# Two Helices on a Methyltransferase: A Case Study in Residue-Level Recognition

The target is ribosomal RNA small subunit methyltransferase D, from Gammaproteobacteria.

Target sequence: MLKNQVRLIGGKWRGRKLPFLDVPHLRPTSDRIRETLFNWLTPIVSQITCLDLFAGSGALGFEALSRGAKSVDFVDLSQAAIDQLRKNGERLQAESAQFFCEAALNFLQKATITFDIIFLDPPFQENLINDCLRLIFTRQLLNPQGLIYIEEPHSRTLSLPYAGWVIKKAKQAGNVKYYLIENRGTNA

Starting binder, the first baseline: MKLSKKQKDDMKVELVTVLTEIKNKIVKKVEKKLGGDEEAKKEVREIGHKALRAAAKEVQELLA

Co-folded model of the target and the binder:
Amino acid sequence: MLKNQVRLIGGKWRGRKLPFLDVPHLRPTSDRIRETLFNWLTPIVSQITCLDLFAGSGALGFEALSRGAKSVDFVDLSQAAIDQLRKNGERLQAESAQFFCEAALNFLQKATITFDIIFLDPPFQENLINDCLRLIFTRQLLNPQGLIYIEEPHSRTLSLPYAGWVIKKAKQAGNVKYYLIENRGTNA
Amino acid sequence: MKLSKKQKDDMKVELVTVLTEIKNKIVKKVEKKLGGDEEAKKEVREIGHKALRAAAKEVQELLA
């Protein structure tokens, strides 16, 4: 019996359970946070291109695909995590999933496409979020009206000095803060 | 005499900030001329974003 599973909450794979690695520090986003996030995303999630930059269990990326995302790139530094993500993608017949075993910053430096939603749920290491945001902005990897989801420890303060980006949603659940950032640009 | 990594990173952010502001002003000006044609406005925003990405790529290469 696999002890570590995440359940997909909505969409075409609602109720499906995905095994994930039993490794230290791998904690998938809680069902409650994921439900809140994807309720916020419901108006836009269909037919969008997503990046799950610290994929882990794949809870966020697979939920997006289940709800109709056009494609998801899953990135994780761990080959073991990527191997499990590939197995889960095969079980779901997720033909629009691509899997990349590499460091998040290296992926962002080399990315050749842009994204409508980027999920940033790194391990609790301070520099990763700020460095990722800087690369996403300076390389303009987030499409107009695109969104960045950020999950970080309660003790951290998000700095967002990037032109056109605004905090659309912010909530706290226990020791975790999470944000939805929008590349708003200008509205007429 | 050479710029530090921090100085290059700061300059990248500043240059792309200005380029983004310019792109947004141009897109808004063109959109204003399109009235209620939402499909055309979407295309203008996409063109603007692609132009901004091309400029941002050049900034990355110059400050590599």
């Amino acid at each position: 019996m696999l002890k570590n599973q995440v359940r997909l909450i909505g969409g075409k794979w609602r109720g499906r359970k995905l095994p994930f690695l039993d490794v230290p520090h791998l904690r998938p986003t809680s069902d409650r946070i994921r439900e809140t996030l994807f309720n916020w995303l419901t108006p836009i999630v269909s037919q969008i291109t997503c990046l799950d930059l610290f994929a882990g269990s794949g809870a966020l990326g697979f939920e997006a695909l289940s709800r109709g995302a056009k494609s998801v790139d899953f990135v994780d530094l761990s080959q073991a995590a990527i191997d499990q993500l590939r197995k889960n993608g095969e079980r779901l017949q997720a033909e629009s999933a691509q899997f990349f075993c590499e460091a998040a910053l290296n992926f962002l430096q080399k990315a050749t496409i842009t994204f409508d939603i980027i999920f940033l749920d790194p391990p609790f290491q301070e520099n990763l979020i700020n460095d990722c945001l800087r690369l996403i902005f300076t390389r303009q990897l987030l499409n107009p009206q695109g969104l960045i989801y950020i999950e970080e420890p309660h003790s951290r303060t998000l700095s967002l000095p990037y032109a056109g980006w605004v905090i659309k949603k912010a909530k706290q659940a226990g020791n975790v803060k999470y944000y939805l950032i929008e590349n708003r640009g200008t509205n007429a | 005499m050479k710029l530090s990594k921090k100085q290059k990173d700061d300059m990248k952010v500043e240059l792309v900030t200005v380029l983004t502001e310019i792109k947004n002003k141009i897109v808004k000006k063109v959109e204003k001329k399109l009235g209620g044609d939402e499909e055309a406005k979407k295309e203008v925003r996409e063109i603007g974003h692609k132009a901004l990405r091309a400029a941002a790529k050049e900034v990355q290469e110059l400050l590599a």

Every structure and every binding outcome described here is a computed prediction, not a laboratory measurement.

## 1. Glutamine in place of Leu52

Leu52 sits on the binder's second helix, where its greasy side chain rests against the target's Gln140, a loop residue. The edit puts a polar amide of similar size there.

Predicted binding affinity following this edit turns out lower, and the baseline stays as it is. Gln52 still touches Gln140 and adds a hydrogen bond to it. That bond probably does not repay the loss of a nonpolar side chain at a packed contact.

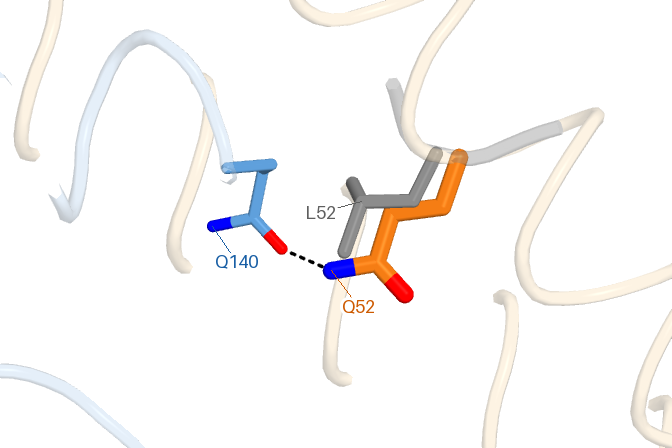
Glutamine in place of Leu52, with the old side chain in gray, the new one in orange and the target's Gln140 in blue. Here and below, any dashes link polar atoms that lie close in one sampled model; the description keeps to bonds found in a majority of the models.

## 2. Glutamine in place of His49

His49, also on the second helix, lies against the target's Pro144. The edit exchanges its aromatic ring for a flexible, uncharged amide.

With glutamine here, the hold of the binder on the target is predicted to tighten, and the edit joins the baseline. Gln49 keeps the contact with Pro144, while the binder's Arg53 loses a hydrogen bond to the backbone of the target's Arg139. Nothing in these contacts explains the gain.

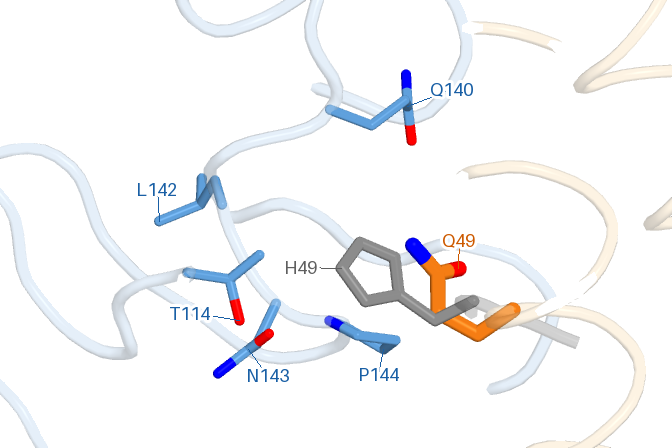
Glutamine in place of His49, near the target's Thr114, Gln140, Leu142, Asn143 and Pro144.

## 3. Isoleucine in place of Ala56

Ala56 is a small second-helix residue that only grazes the target's Thr138 and Gln140. The edit adds a bulky, branched side chain.

Once the isoleucine variant is adopted, the binder is expected to bind the target much more loosely, so Ala56 remains. Ile56 makes fuller contact with Arg139 and Gln140, but the binder's Leu52 loses its contact with Gln140, and Gln60 loses its contact and side-chain hydrogen bond with Thr138. The extra bulk probably disturbs these neighbors.

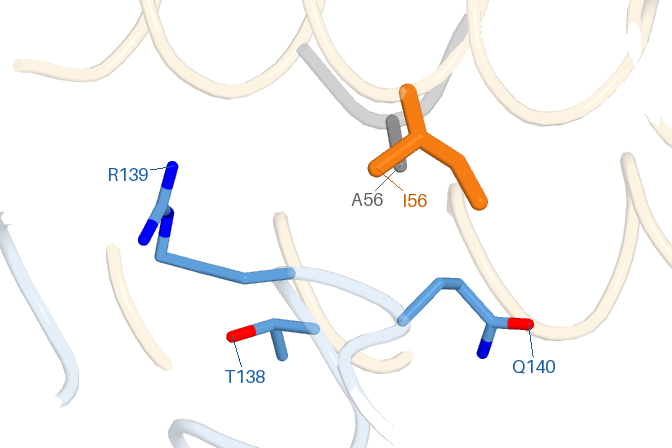
Isoleucine in place of Ala56, near the target's Thr138, Arg139 and Gln140.

## 4. Histidine in place of Leu52

The baseline still has Leu52 against the target's Gln140. This edit brings in a polar aromatic ring.

On the matter of histidine at this position, modelled binding suffers badly, and leucine is kept. His52 touches Gln140 and forms a hydrogen bond with it, while the binder's Val13 loses its contact with the target's Thr138. As with glutamine, a polar partner for Gln140 seems a poor exchange for leucine's nonpolar surface.

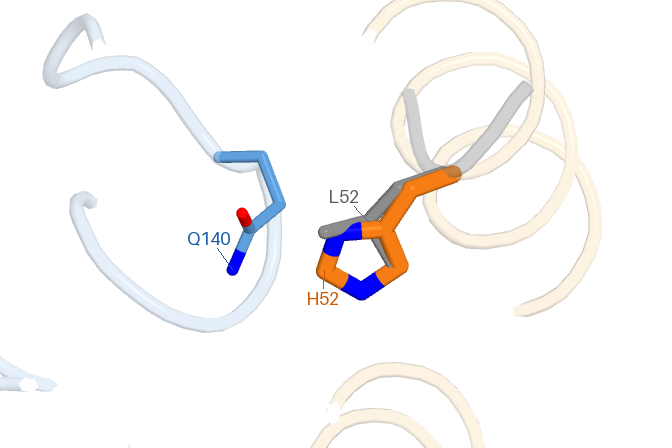
Histidine in place of Leu52, beside the target's Gln140.

## 5. Arginine in place of Gln60

Gln60, near the end of the second helix, lies against the target's Thr138 and Arg139. It hydrogen-bonds to Thr138, at both the backbone and the side chain. The edit introduces a longer, positively charged residue.

Predicted affinity following this edit turns out much lower, and Gln60 stays. Arg60 retains the backbone hydrogen bond but loses the one to the side chain of Thr138, and its charge now sits close to that of Arg139. Repulsion between the two positive groups is a likely contributor.

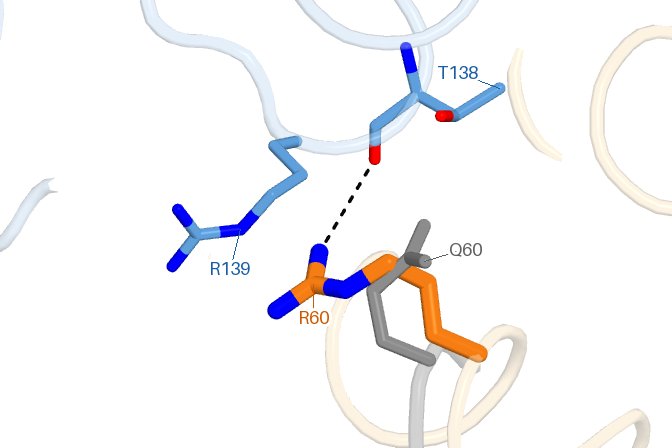
Arginine in place of Gln60, near the target's Thr138 and Arg139.

## 6. Asparagine in place of Gln49

Gln49, now part of the baseline, rests on the target's Pro144. The edit keeps the amide but shortens the side chain.

With asparagine, the binder's hold on the target is predicted to loosen, and Gln49 is retained. Asn49 still meets Pro144, though the binder's distant Asn24 loses its contact with the target's Thr186. The shorter reach may matter, but the contacts at this position do not show how.

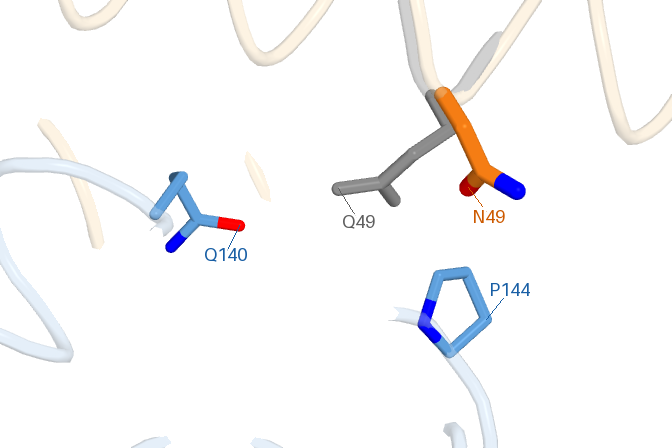
Asparagine in place of Gln49, near the target's Gln140 and Pro144.

## 7. Methionine in place of Lys23

Lys23, on the first helix, comes only lightly into contact with the target's Thr186. The edit replaces its positive charge with an uncharged, nonpolar side chain.

Once the methionine variant is adopted, the binder is expected to bind the target much more loosely; Lys23 stays. Met23 has no lasting contact with the target. Losing so slight a touch hardly accounts for so large a predicted drop, and the cause remains open.

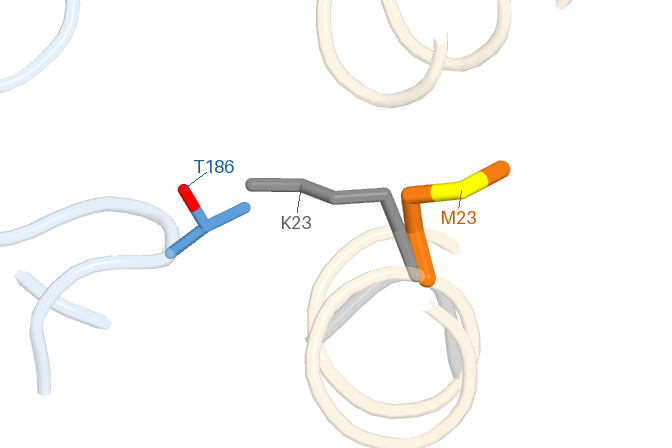
Methionine in place of Lys23, near the target's Thr186.

## 8. Histidine in place of Arg45

Arg45, on the second helix, brushes the target's Thr186 without settling on it. The edit installs a smaller, aromatic side chain.

On the matter of histidine here, modelled binding is essentially unaffected, and the baseline keeps Arg45. His45 makes the same marginal contact with Thr186. A residue at the fringe of the interface probably has little influence on it.

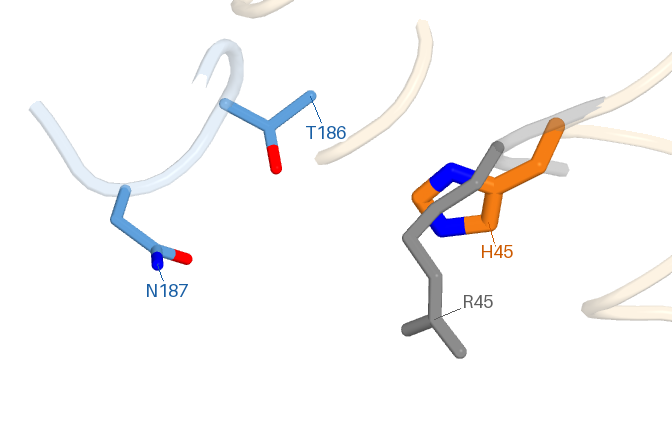
Histidine in place of Arg45, near the target's Thr186 and Asn187.

## 9. Aspartate in place of Asn24

Asn24, on the first helix, rests against the target's Thr186, in a loop near the end of the chain. The edit keeps the size almost unchanged but adds a negative charge.

Predicted affinity following this edit turns out higher, and Asp24 enters the baseline. It hydrogen-bonds to both the backbone and the side chain of Thr186. Nearby, the binder's Glu21 gains contact with Thr186 and Lys25 with the target's Ala188. The new hydrogen bonds plausibly help.

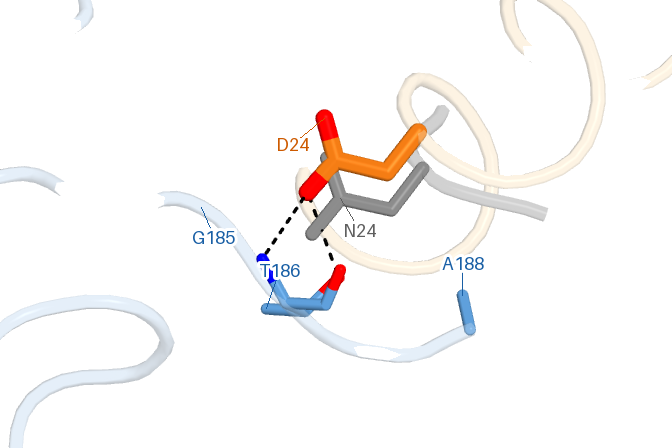
Aspartate in place of Asn24, near the target's Gly185, Thr186 and Ala188.

## 10. Tyrosine in place of Asp9

Asp9, on the first helix, lies against the target's Arg134 and forms a salt bridge with it. The edit substitutes a large aromatic residue with no negative charge.

With tyrosine, the binder's hold on the target is predicted to loosen greatly, so Asp9 stays. Tyr9 still leans on Arg134, but the salt bridge is gone. Contact alone probably cannot replace the attraction between opposite charges.

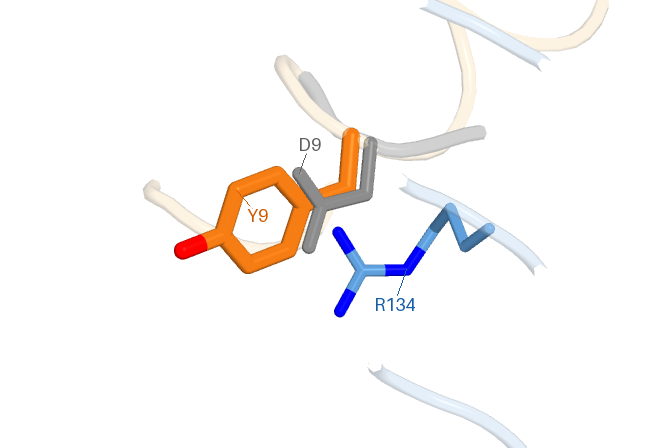
Tyrosine in place of Asp9, beside the target's Arg134.

## 11. Phenylalanine in place of Lys12

Lys12, on the first helix, lies along the target's Thr138. The edit trades a flexible, charged chain for a rigid aromatic ring.

Once the phenylalanine variant is adopted, the binder is expected to bind the target far more loosely, and Lys12 is kept. Phe12 also touches Thr138, but the binder's Gln60 loses its hydrogen bond to that residue's backbone. The ring may fit poorly beside Gln60.

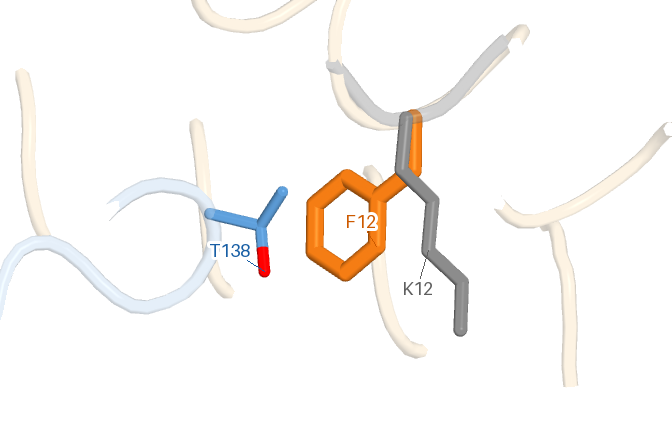
Phenylalanine in place of Lys12, beside the target's Thr138.

## 12. Asparagine in place of Thr17

Thr17, midway along the first helix, rests against the target's Ala163. The edit brings in a slightly larger side chain ending in an amide.

On the matter of asparagine here, modelled binding improves, and Asn17 joins the baseline. It touches Phe137 as well as Ala163 and hydrogen-bonds to the backbone of Pro161 and Ala163. The binder's Thr20 gains contact with Ala163, while Glu21 loses its contact with Thr186. The amide's match to exposed backbone polar groups is a reasonable explanation.

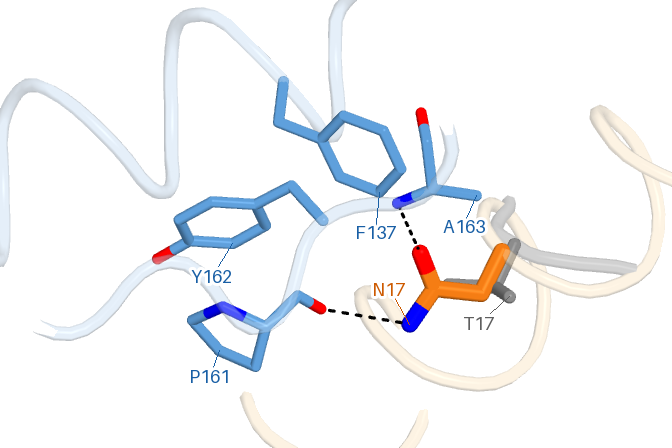
Asparagine in place of Thr17, near the target's Phe137, Pro161, Tyr162 and Ala163.

## 13. Methionine in place of Gln60

In the baseline, Gln60 touches the target's Thr138 and Arg139 and hydrogen-bonds to Thr138. The edit preserves much of its length but removes the amide.

Predicted affinity following this edit turns out about the same, and Gln60 remains. Met60 keeps both contacts without any hydrogen bond. Its nonpolar surface may offset that loss; unlike arginine, it brings no positive charge toward Arg139.

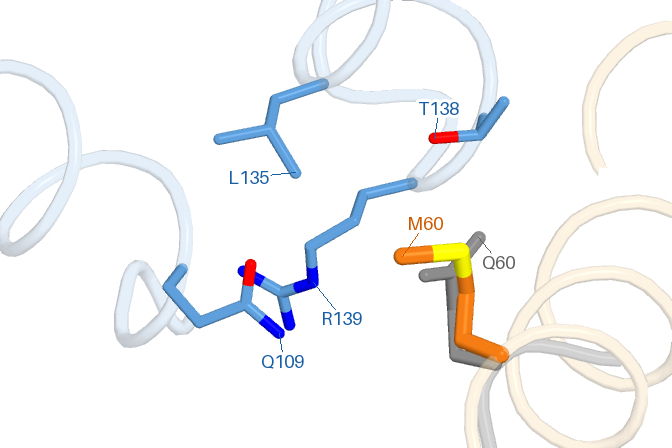
Methionine in place of Gln60, near the target's Gln109, Leu135, Thr138 and Arg139.

## 14. Arginine in place of Leu52

Leu52 still covers the target's Gln140. The edit gives this position a long, positively charged side chain.

With arginine, the binder's hold on the target is predicted to loosen greatly, and leucine stays. Arg52 touches Gln140 and hydrogen-bonds to it, as glutamine and histidine do. Burying polar or charged groups here probably costs more than the bond returns.

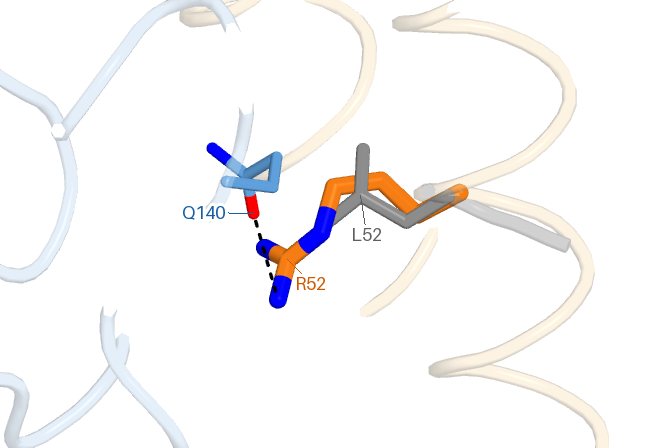
Arginine in place of Leu52, beside the target's Gln140.

## 15. Valine in place of Asn17

Asn17, now in the baseline, touches the target's Phe137 and Ala163 and hydrogen-bonds to the backbone of Pro161 and Ala163. The edit substitutes a compact, nonpolar side chain.

Once the valine variant is adopted, the binder is expected to bind the target far more loosely; Asn17 stays. The model does not place this variant reliably, so its contacts cannot be described. Valine's side chain cannot form hydrogen bonds, which may contribute.

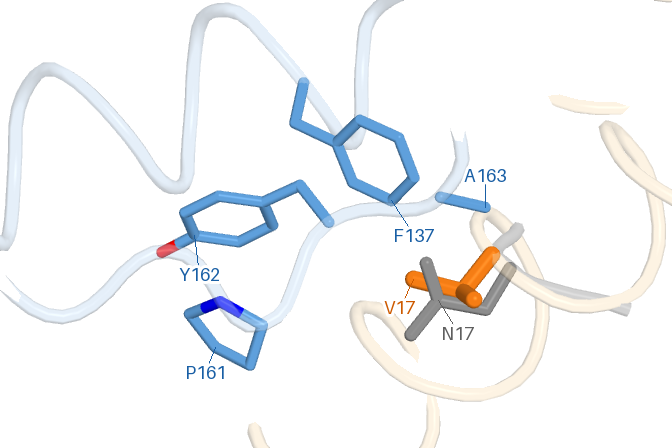
Valine in place of Asn17, laid onto the earlier design's pose near the target's Phe137, Pro161, Tyr162 and Ala163.

## 16. Lysine in place of Glu21

Glu21, on the first helix, only skims the target's Ala163 and Thr186. The edit reverses its charge.

On the matter of lysine here, modelled binding is practically unaffected, and Glu21 remains. Lys21 rests more firmly on Ala163. Small, uncharged Ala163 offers no charge for either side chain to pair with, which may be why the reversal matters little.

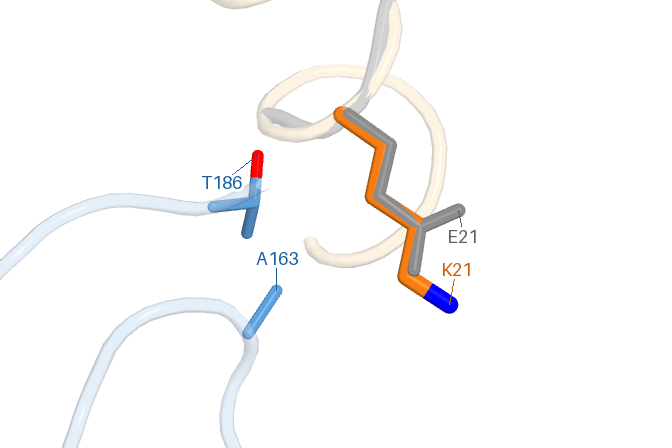
Lysine in place of Glu21, near the target's Ala163 and Thr186.

## 17. Phenylalanine in place of Glu58

Glu58, on the second helix, has no lasting contact with the target. The edit replaces its negative charge with a large aromatic ring.

Predicted affinity following this edit turns out about the same, and Glu58 is kept. Phe58 finds no lasting contact either, so the position appears to lie outside the interface.

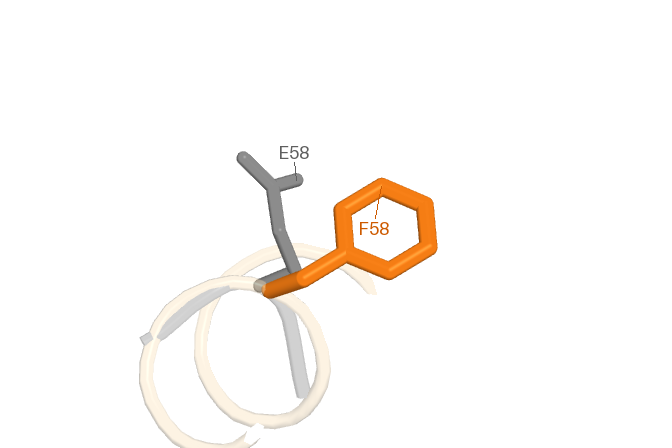
Phenylalanine in place of Glu58, with no target residue close enough to be drawn.

## The resulting design

The overall best is the baseline carrying Gln49, Asp24 and Asn17. It is predicted to bind far better than the starting binder, with a confidently modelled interface.

Final binder sequence: MKLSKKQKDDMKVELVNVLTEIKDKIVKKVEKKLGGDEEAKKEVREIGQKALRAAAKEVQELLA

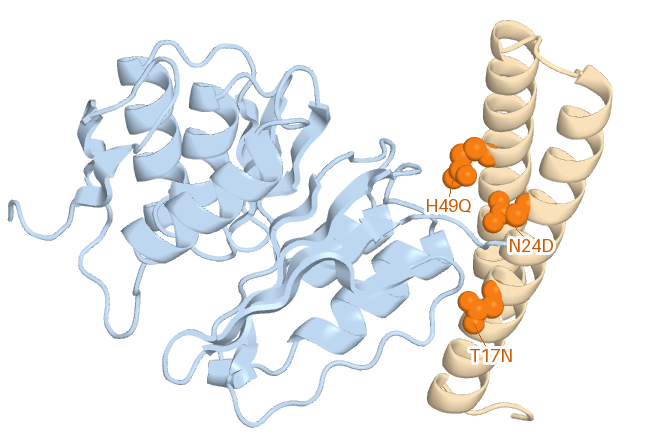
The whole final complex, with the target in pale blue, the binder in pale orange and the side chains that differ from the start as orange spheres.

## What this target wants from a binder

The predictions favor a first helix that matches the target's polar and charged features in turn. Position 9 wants a negative charge for Arg134. Position 17 favors asparagine, which reaches the backbone of Pro161 and Ala163; threonine and valine both fare worse. Position 24 favors aspartate over asparagine beside Thr186. Lysine is preferred to phenylalanine at position 12 and to methionine at position 23, though the latter preference is unexplained.

On the second helix, position 52 wants leucine against Gln140: glutamine, histidine and arginine all gain a hydrogen bond there, yet all are predicted to weaken binding. Position 56 favors alanine over bulkier isoleucine. Position 60 accepts glutamine or methionine but not arginine, which sits close to Arg139. Position 49 favors glutamine over histidine or asparagine, for reasons the contacts leave unclear.

The main things to avoid are polar replacements for Leu52, added bulk at position 56, and new positive charge beside Arg139. The single edits tested at positions 21, 45 and 58 have little predicted effect. A new contact or hydrogen bond is worth having only if it does not cost the interface something more valuable.